A binder for this site on a retroviral aspartyl protease from the TACK group faced a mixed chemical problem. The target's strands and loops presented tyrosine, leucine and proline side chains among charged residues and exposed backbone. Covering the nonpolar patches meant also taking water away from nearby polar groups, which then needed new partners.

The target sequence: MARRVVGGVGLRTEAKSISVEALFDTGVTKSYLSSRLADELGYVKYREPRKVMLAVENMEGLVIGYITAGVMINGCELPLEHTFGVVEGLRHNVIIGMDIMEPYDIELDVREGKVKFRRFPPTLEIV

The starting design, a helical minibinder of 65 residues: SDDDLLSPEKRYGLLVSQQDFILKHFKAYYKEHGVSLTSREAMKEVLKELAKKYPFVQYHLDKIQ

Folding the sequences together gives this model.
Amino acid sequence: MARRVVGGVGLRTEAKSISVEALFDTGVTKSYLSSRLADELGYVKYREPRKVMLAVENMEGLVIGYITAGVMINGCELPLEHTFGVVEGLRHNVIIGMDIMEPYDIELDVREGKVKFRRFPPTLEIV
Amino acid sequence: SDDDLLSPEKRYGLLVSQQDFILKHFKAYYKEHGVSLTSREAMKEVLKELAKKYPFVQYHLDKIQ
Repeated sequence: MARRVVGGVGLRTEAKSISVEALFDTGVTKSYLSSRLADELGYVKYREPRKVMLAVENMEGLVIGYITAGVMINGCELPLEHTFGVVEGLRHNVIIGMDIMEPYDIELDVREGKVKFRRFPPTLEIV
Repeated sequence: SDDDLLSPEKRYGLLVSQQDFILKHFKAYYKEHGVSLTSREAMKEVLKELAKKYPFVQYHLDKIQ
């Protein structure tokens, strides 16, 4: 059974850092950004856009490029940058899928509407 | 570099696979040693050793804030 929680995410590129609302969805394998948001951050355009089925929005989507960014969740910047598909006309700003949540043992508490680390994040000194 | 000559679609796939490989290494390291990598410096040291075997890891290591 897929779980969904709305929560804040920080995104950092060389150009800028932003905080936006994201949909966290355990039923989605790949993470995505809207083209509207990606235009602000700068992204690499595909020569030939690709159709994908977006189960979360129950429609076909058009992936027009990709963006790699640092990701901050619950005040913790994840140790690696992550690469997002850029989707034209995506209704959500950001969709965080299992490609990010599984490696960091991120869990969704639907009752409280919260995003939780089970065993990560470490209590890192972030300098 | 040769990576700069890849089509954007292929570069996306390459970046994703490299990031996934590194993350699986971290997870395996936690299981194998029973030690949490609780500092950024500890994570960097693990990646420095990994980069000796897999040069692409250096690119990602250089991106860690």

All structures and effects on binding described here were computed rather than measured, and they may be mistaken. Each round made one or two substitutions in the incumbent, the best design up to that point, and was judged against it.

Round 1 tried Q19E, in the binder's first helix, and gave a predicted gain. The glutamine had hydrogen bonded to the backbone of target E81 and T83 and to the T83 side chain. The glutamate kept the bonds to T83, gave up the one to E81, and settled against target L80, H82 and T83. The binder shifted, bringing its Y12, L15 and K27 against target G85, T83 and P103, respectively, while its I64 left target L80. A carboxylate has the reach of the amide but is a stronger hydrogen bond acceptor, which may have suited this strand. The variant became the incumbent.

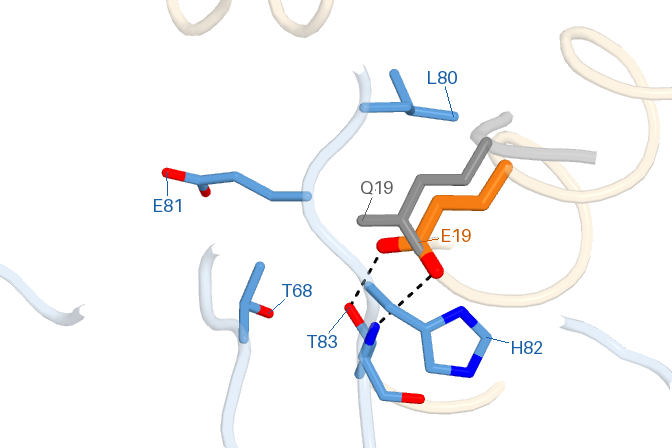
Q19E, with the old side chain in gray, the new one in orange, and target T68, L80, E81, H82 and T83 in blue. The close-ups each come from a single predicted structure, whose polar contacts are dashed; the text counts only contacts that most of the models share.

In round 2, E9N was computed to be strongly unfavorable. Near the start of the first helix, E9 had rested on target Y46 and R50 and hydrogen bonded to the backbone of R47 and E48. With asparagine, the binder could not be placed reliably. The shorter, neutral side chain probably could neither reach that loop well nor complement its arginines. E9 stayed.

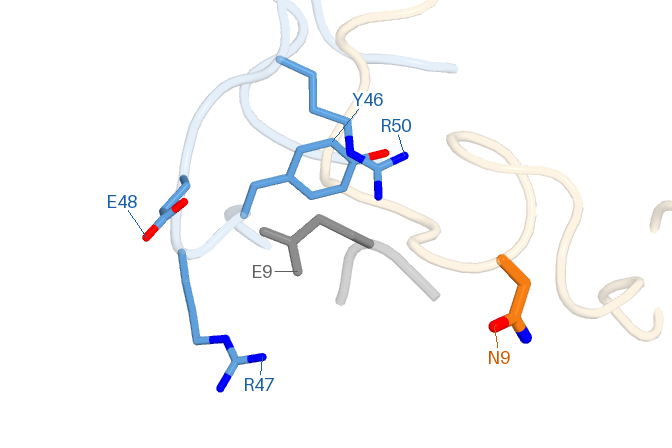
E9N overlaid on the incumbent's pose, with target Y46, R47, E48 and R50.

Round 3 brought R11L/L37F and a large predicted loss. Binder R11, in the first helix, had lain against target Y66, and binder L37, in a loop, against target Y104. No dependable binding arrangement emerged for the variant. Losing an arginine beside an aromatic ring or adding bulk to the loop could each have mattered, but the two effects were not separated. Both substitutions were dropped.

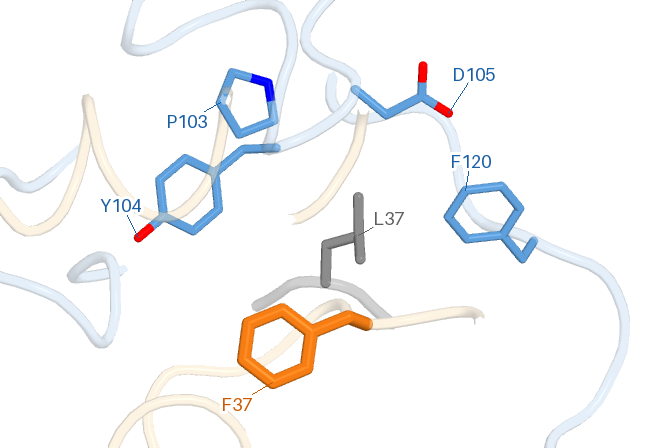
L37F superimposed on the incumbent's pose, beside target P103, Y104, D105 and F120.

Q65W, at the binder's C terminus, came out behind in the prediction in round 4. Tryptophan leaned on target R12, as glutamine had. Elsewhere, binder L23 reached target H82 and binder R40 formed a salt bridge with target E77. These added contacts did not explain the loss, and Q65 was retained.

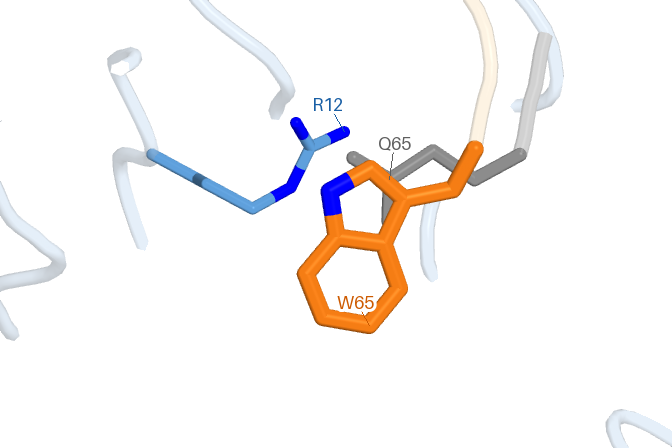
Q65W next to target R12.

Round 5 tested E19T, which was predicted to be very harmful. Where glutamate had bonded to target T83 and touched L80 and H82, threonine made no lasting contact. The binder moved, its L15 and V16 lost target T83, and its K27 lost target P103. Threonine was presumably too short to span the gap to the strand, and its branching is also less suited to a helix. E19 remained.

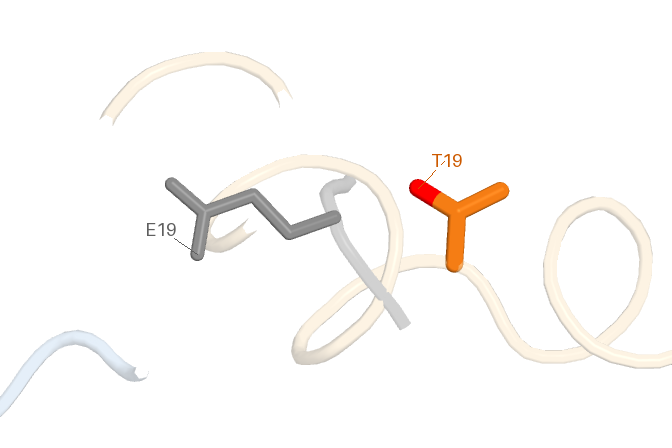
E19T, with the old binder overlaid on the new pose and no target residue near enough to draw.

For E19Q/L37P, in round 6, the result was a large predicted loss. Glutamine restored the original hydrogen bonds to target E81 and T83, while proline did not maintain the leucine's contact with target Y104. The pose shifted, separating binder L15 from target T83 and breaking the salt bridge between binder K63 and target E81. Round 1 suggested that reverting to glutamine carried part of the cost, though the proline's share could not be read from this pair. Neither was kept.

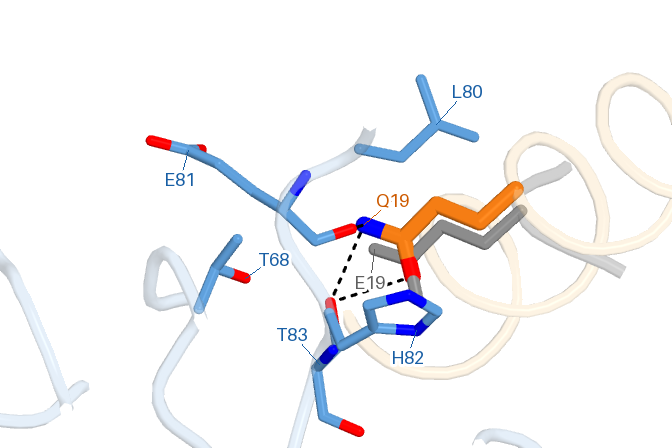
E19Q among target T68, L80, E81, H82 and T83.

Round 7 placed S7Y in the loop before the first helix, and it was computed to be highly unfavorable. Serine had only grazed target R47, yet the tyrosine variant had no trustworthy pose. A serine in such a position often caps the helix, so the substitution may have disturbed the helix start, or the ring may have lacked room. The incumbent stood.

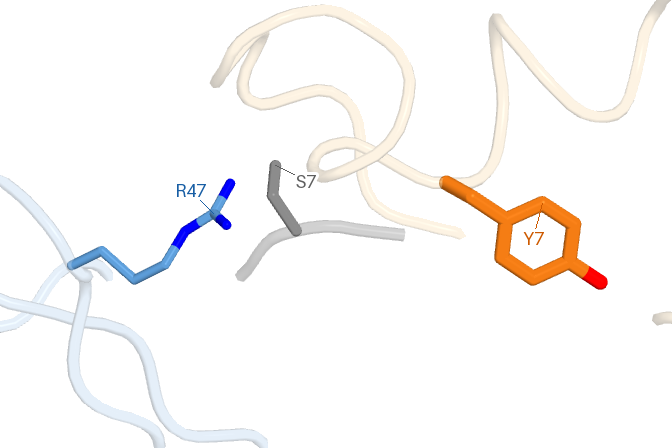
S7Y laid over the incumbent's pose, near target R47.

In round 8, V16T/L37P was predicted to be harmless, with no clear benefit. In the first helix, threonine sat on target T83 just as the similarly shaped valine had. At binder position 37, the contact with target Y104 gave way to a faint touch on P122. This tolerance of proline pointed toward E19Q as the main cost in round 6. The pair was not carried forward.

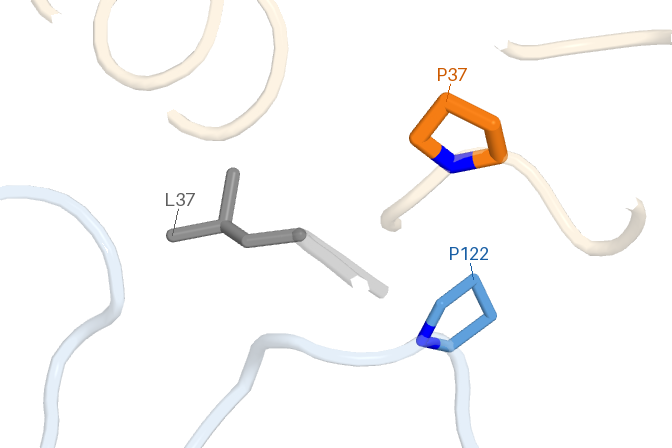
L37P near target P122, with the old binder overlaid on the new pose.

Round 9 made D3L in the binder's N-terminal loop and came out ahead in the prediction. Neither aspartate nor leucine held a steady contact with the target. The binder nevertheless repositioned: its Y30 met target F120, its S39 met target P79, and its L37 left target Y104. Removing a charge from the acidic tail may have acted indirectly, but the local contacts offered no explanation. D3L joined Q19E in the incumbent.

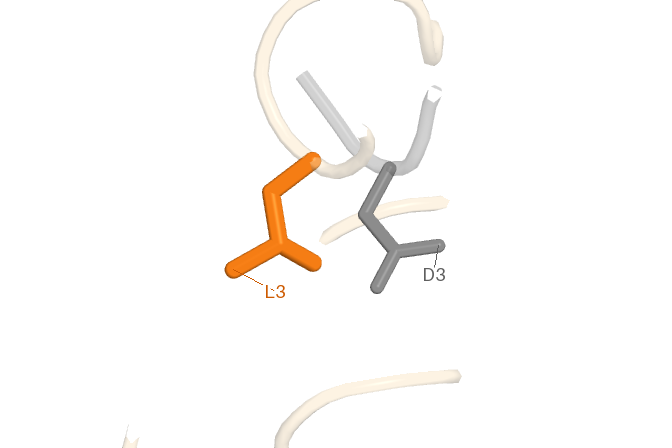
D3L, with no target residue close enough to be shown.

K31V/S39Q left the prediction essentially unchanged in round 10. Binder K31, late in the first helix, had merely brushed target R119, and valine found no regular partner. In the following loop, glutamine kept the serine's contact with target P79 but exchanged a hydrogen bond to the T123 backbone for packing against F120. Binder Y30 gained target R119, and binder I64 gained target P79 as binder F26 lost it. These trades may have roughly cancelled, and the incumbent was retained.

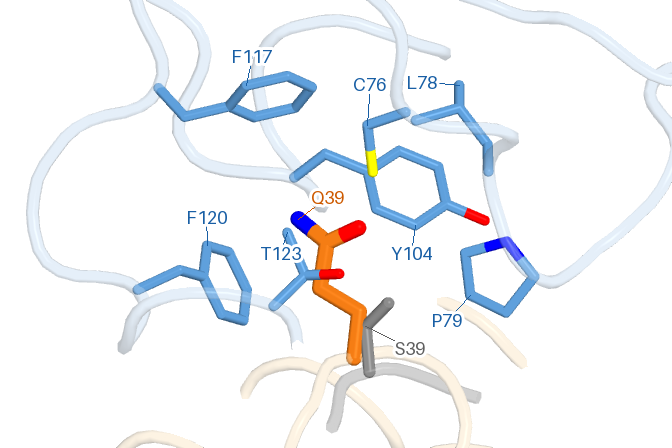
S39Q with target C76, L78, P79, Y104, F117, F120 and T123.

Round 11 tried D2F, in the N-terminal loop, and produced a large predicted loss. The aspartate had no persistent partner on the target, and the phenylalanine variant could not be positioned with confidence. Contacts did not account for this, but the predicted benefit of D3L evidently did not extend to every hydrophobic replacement in the tail. D2 stayed.

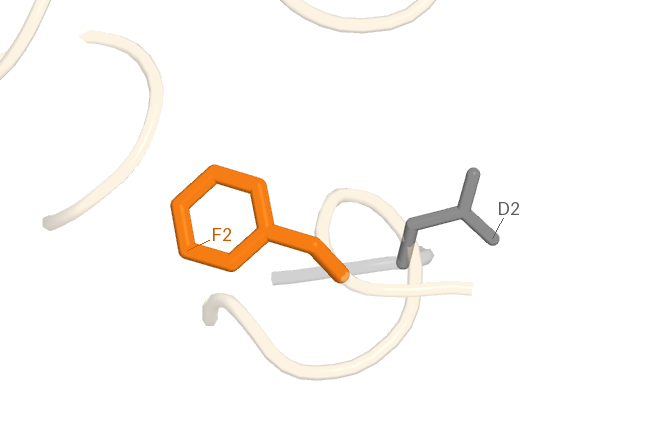
D2F overlaid on the incumbent's pose, with no target residue within drawing range.

Y30A/H60Y, in round 12, was predicted to be severely harmful. Binder Y30, in the first helix, had rested against target F120, while binder H60, in the third, had only skimmed target L80. The variant yielded no reliable complex. One substitution removed an aromatic ring and the other enlarged one, and this round alone could not apportion the blame. The pair was set aside.

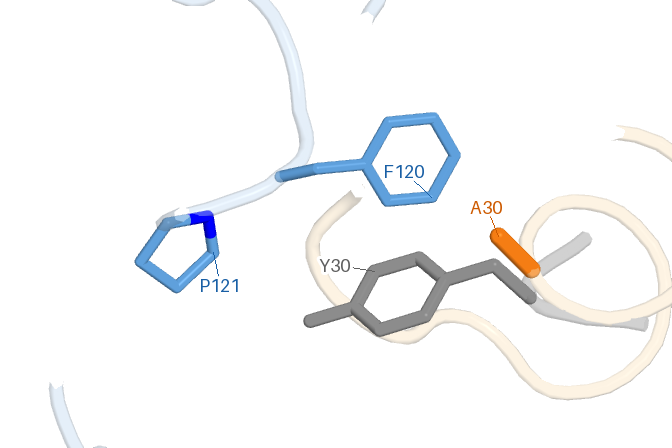
Y30A superimposed on the incumbent's pose, with target F120 and P121.

Round 13 combined G13E/Y30A, both in the first helix, and was computed to be favorable. Glycine had offered the target no stable contact, whereas glutamate formed a salt bridge with target R50. Alanine gave up the tyrosine's contact with target F120. Binder K27 gained a salt bridge to target D105 while losing its packing on E102, and binder P8 and L37 picked up target R47 and Y104, respectively. Binder F26 came away from target Y104, and binder S39 from target P79.

The new charge pair and the replacement of a flexible glycine within a helix were plausible reasons for the gain, although neither substitution was tested alone. Since alanine was tolerated here, H60Y became the likelier culprit in round 12. Both G13E and Y30A entered the incumbent.

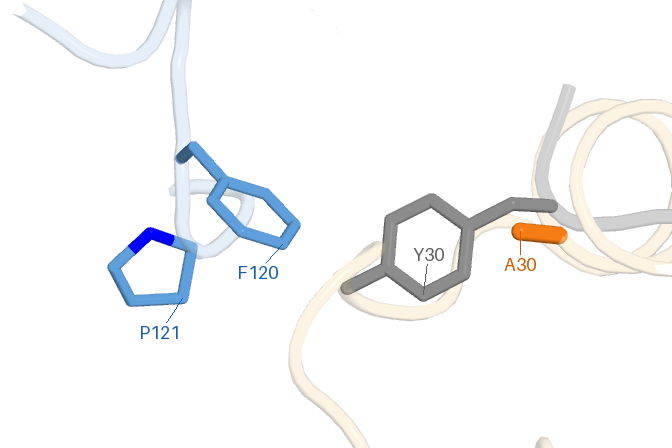
Y30A beside target F120 and P121.

In round 14, E19D fell far behind in the prediction. Glutamate had hydrogen bonded to target T83 and lain against L80 and H82, but aspartate left the binder without a credible pose. It carries the same charge on a chain one methylene shorter. Together with the glutamine and threonine variants, this suggested that the position needed both the carboxylate and the length to deliver it. E19 was kept.

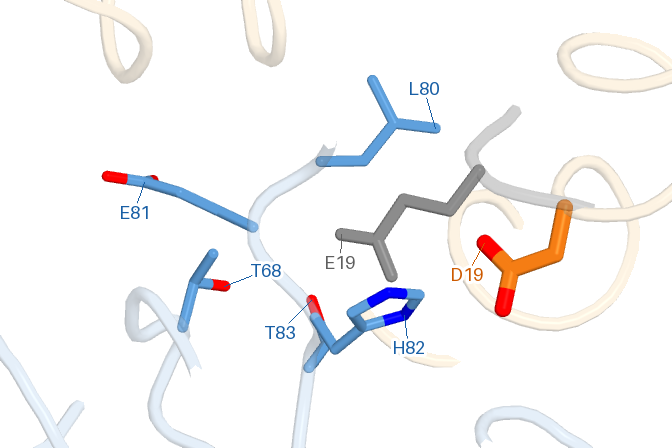
E19D with target T68, L80, E81, H82 and T83.

Round 15 tested L37V, which was computed to be neutral. The smaller side chain still reached target Y104 and D105 from the binder's loop. Binder R11 lost its hydrogen bond to target Y66 and binder F26 lost touch with target P79, apparently at little net cost. The incumbent kept its leucine.

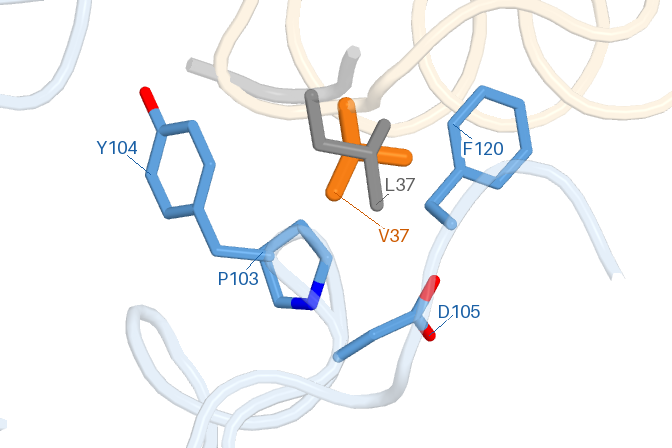
L37V near target P103, Y104, D105 and F120.

I64W, near the binder's C terminus, gave a large predicted loss in round 16. Isoleucine had scarcely reached target P79, whereas tryptophan pressed against it. Binder R40 also met that proline, and binder F26 left it. The bulky ring may have disrupted how the binder fitted around this target loop, though the contacts alone did not explain so large an effect. It was not adopted.

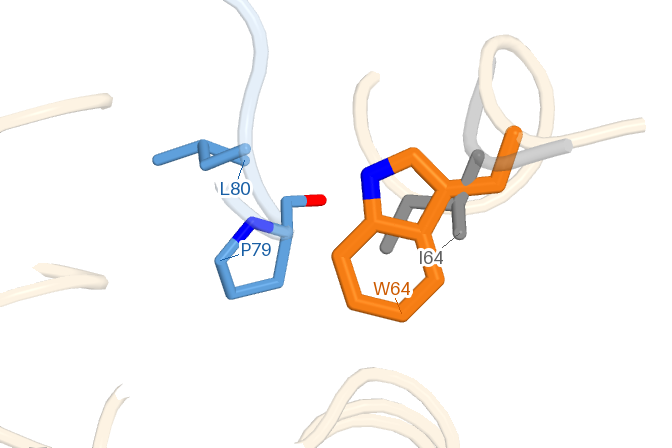
I64W beside target P79 and L80.

The best design overall was the incumbent from round 13, carrying D3L/G13E/Q19E/Y30A. It came out far ahead of the start in the prediction, with a confidently modelled interface.

Its sequence: SDLDLLSPEKRYELLVSQEDFILKHFKAYAKEHGVSLTSREAMKEVLKELAKKYPFVQYHLDKIQ

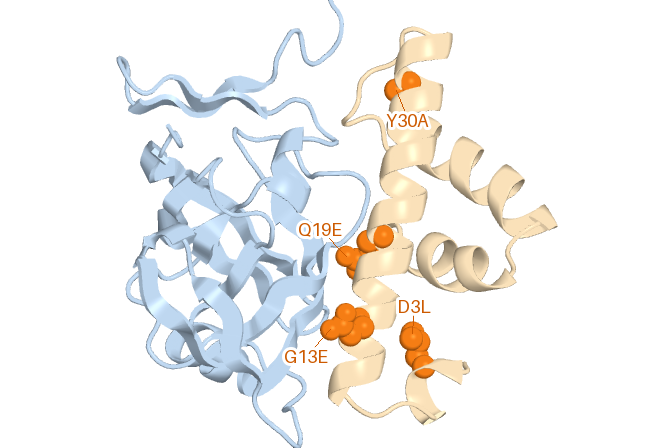
The whole final complex, with the target in pale blue, the binder in pale orange, and side chains that differ from the start as orange spheres.

The predictions favored a binder whose first helix carried most of the interface, with glutamates at its polar anchor points. Binder E19 bonded to target T83, and binder E9 to the backbone of target R47 and E48. Binder E13 paired with target R50, though its support came only from a double substitution. Around these, binder P8, R11, Y12, L15 and V16 covered the target surface formed by Y46, Y66 and T83, and the nonpolar I22, L23 and F26 covered target P79, L80, P103 and Y104. Binder lysines 27 and 63 complemented target D105 and E81. Most of these supporting positions were never varied, so their roles rested on the modelled structure.

The predictions allowed threonine at binder position 16, alanine at 30, and valine or proline at 37, and preferred leucine to aspartate at 3. They argued against shortening or neutralizing E9 and E19, and against the R11L/L37F pair. They also disfavored large aromatic residues at binder positions 2, 7, 64 and 65, and probably 60, even where such a substitution added contacts.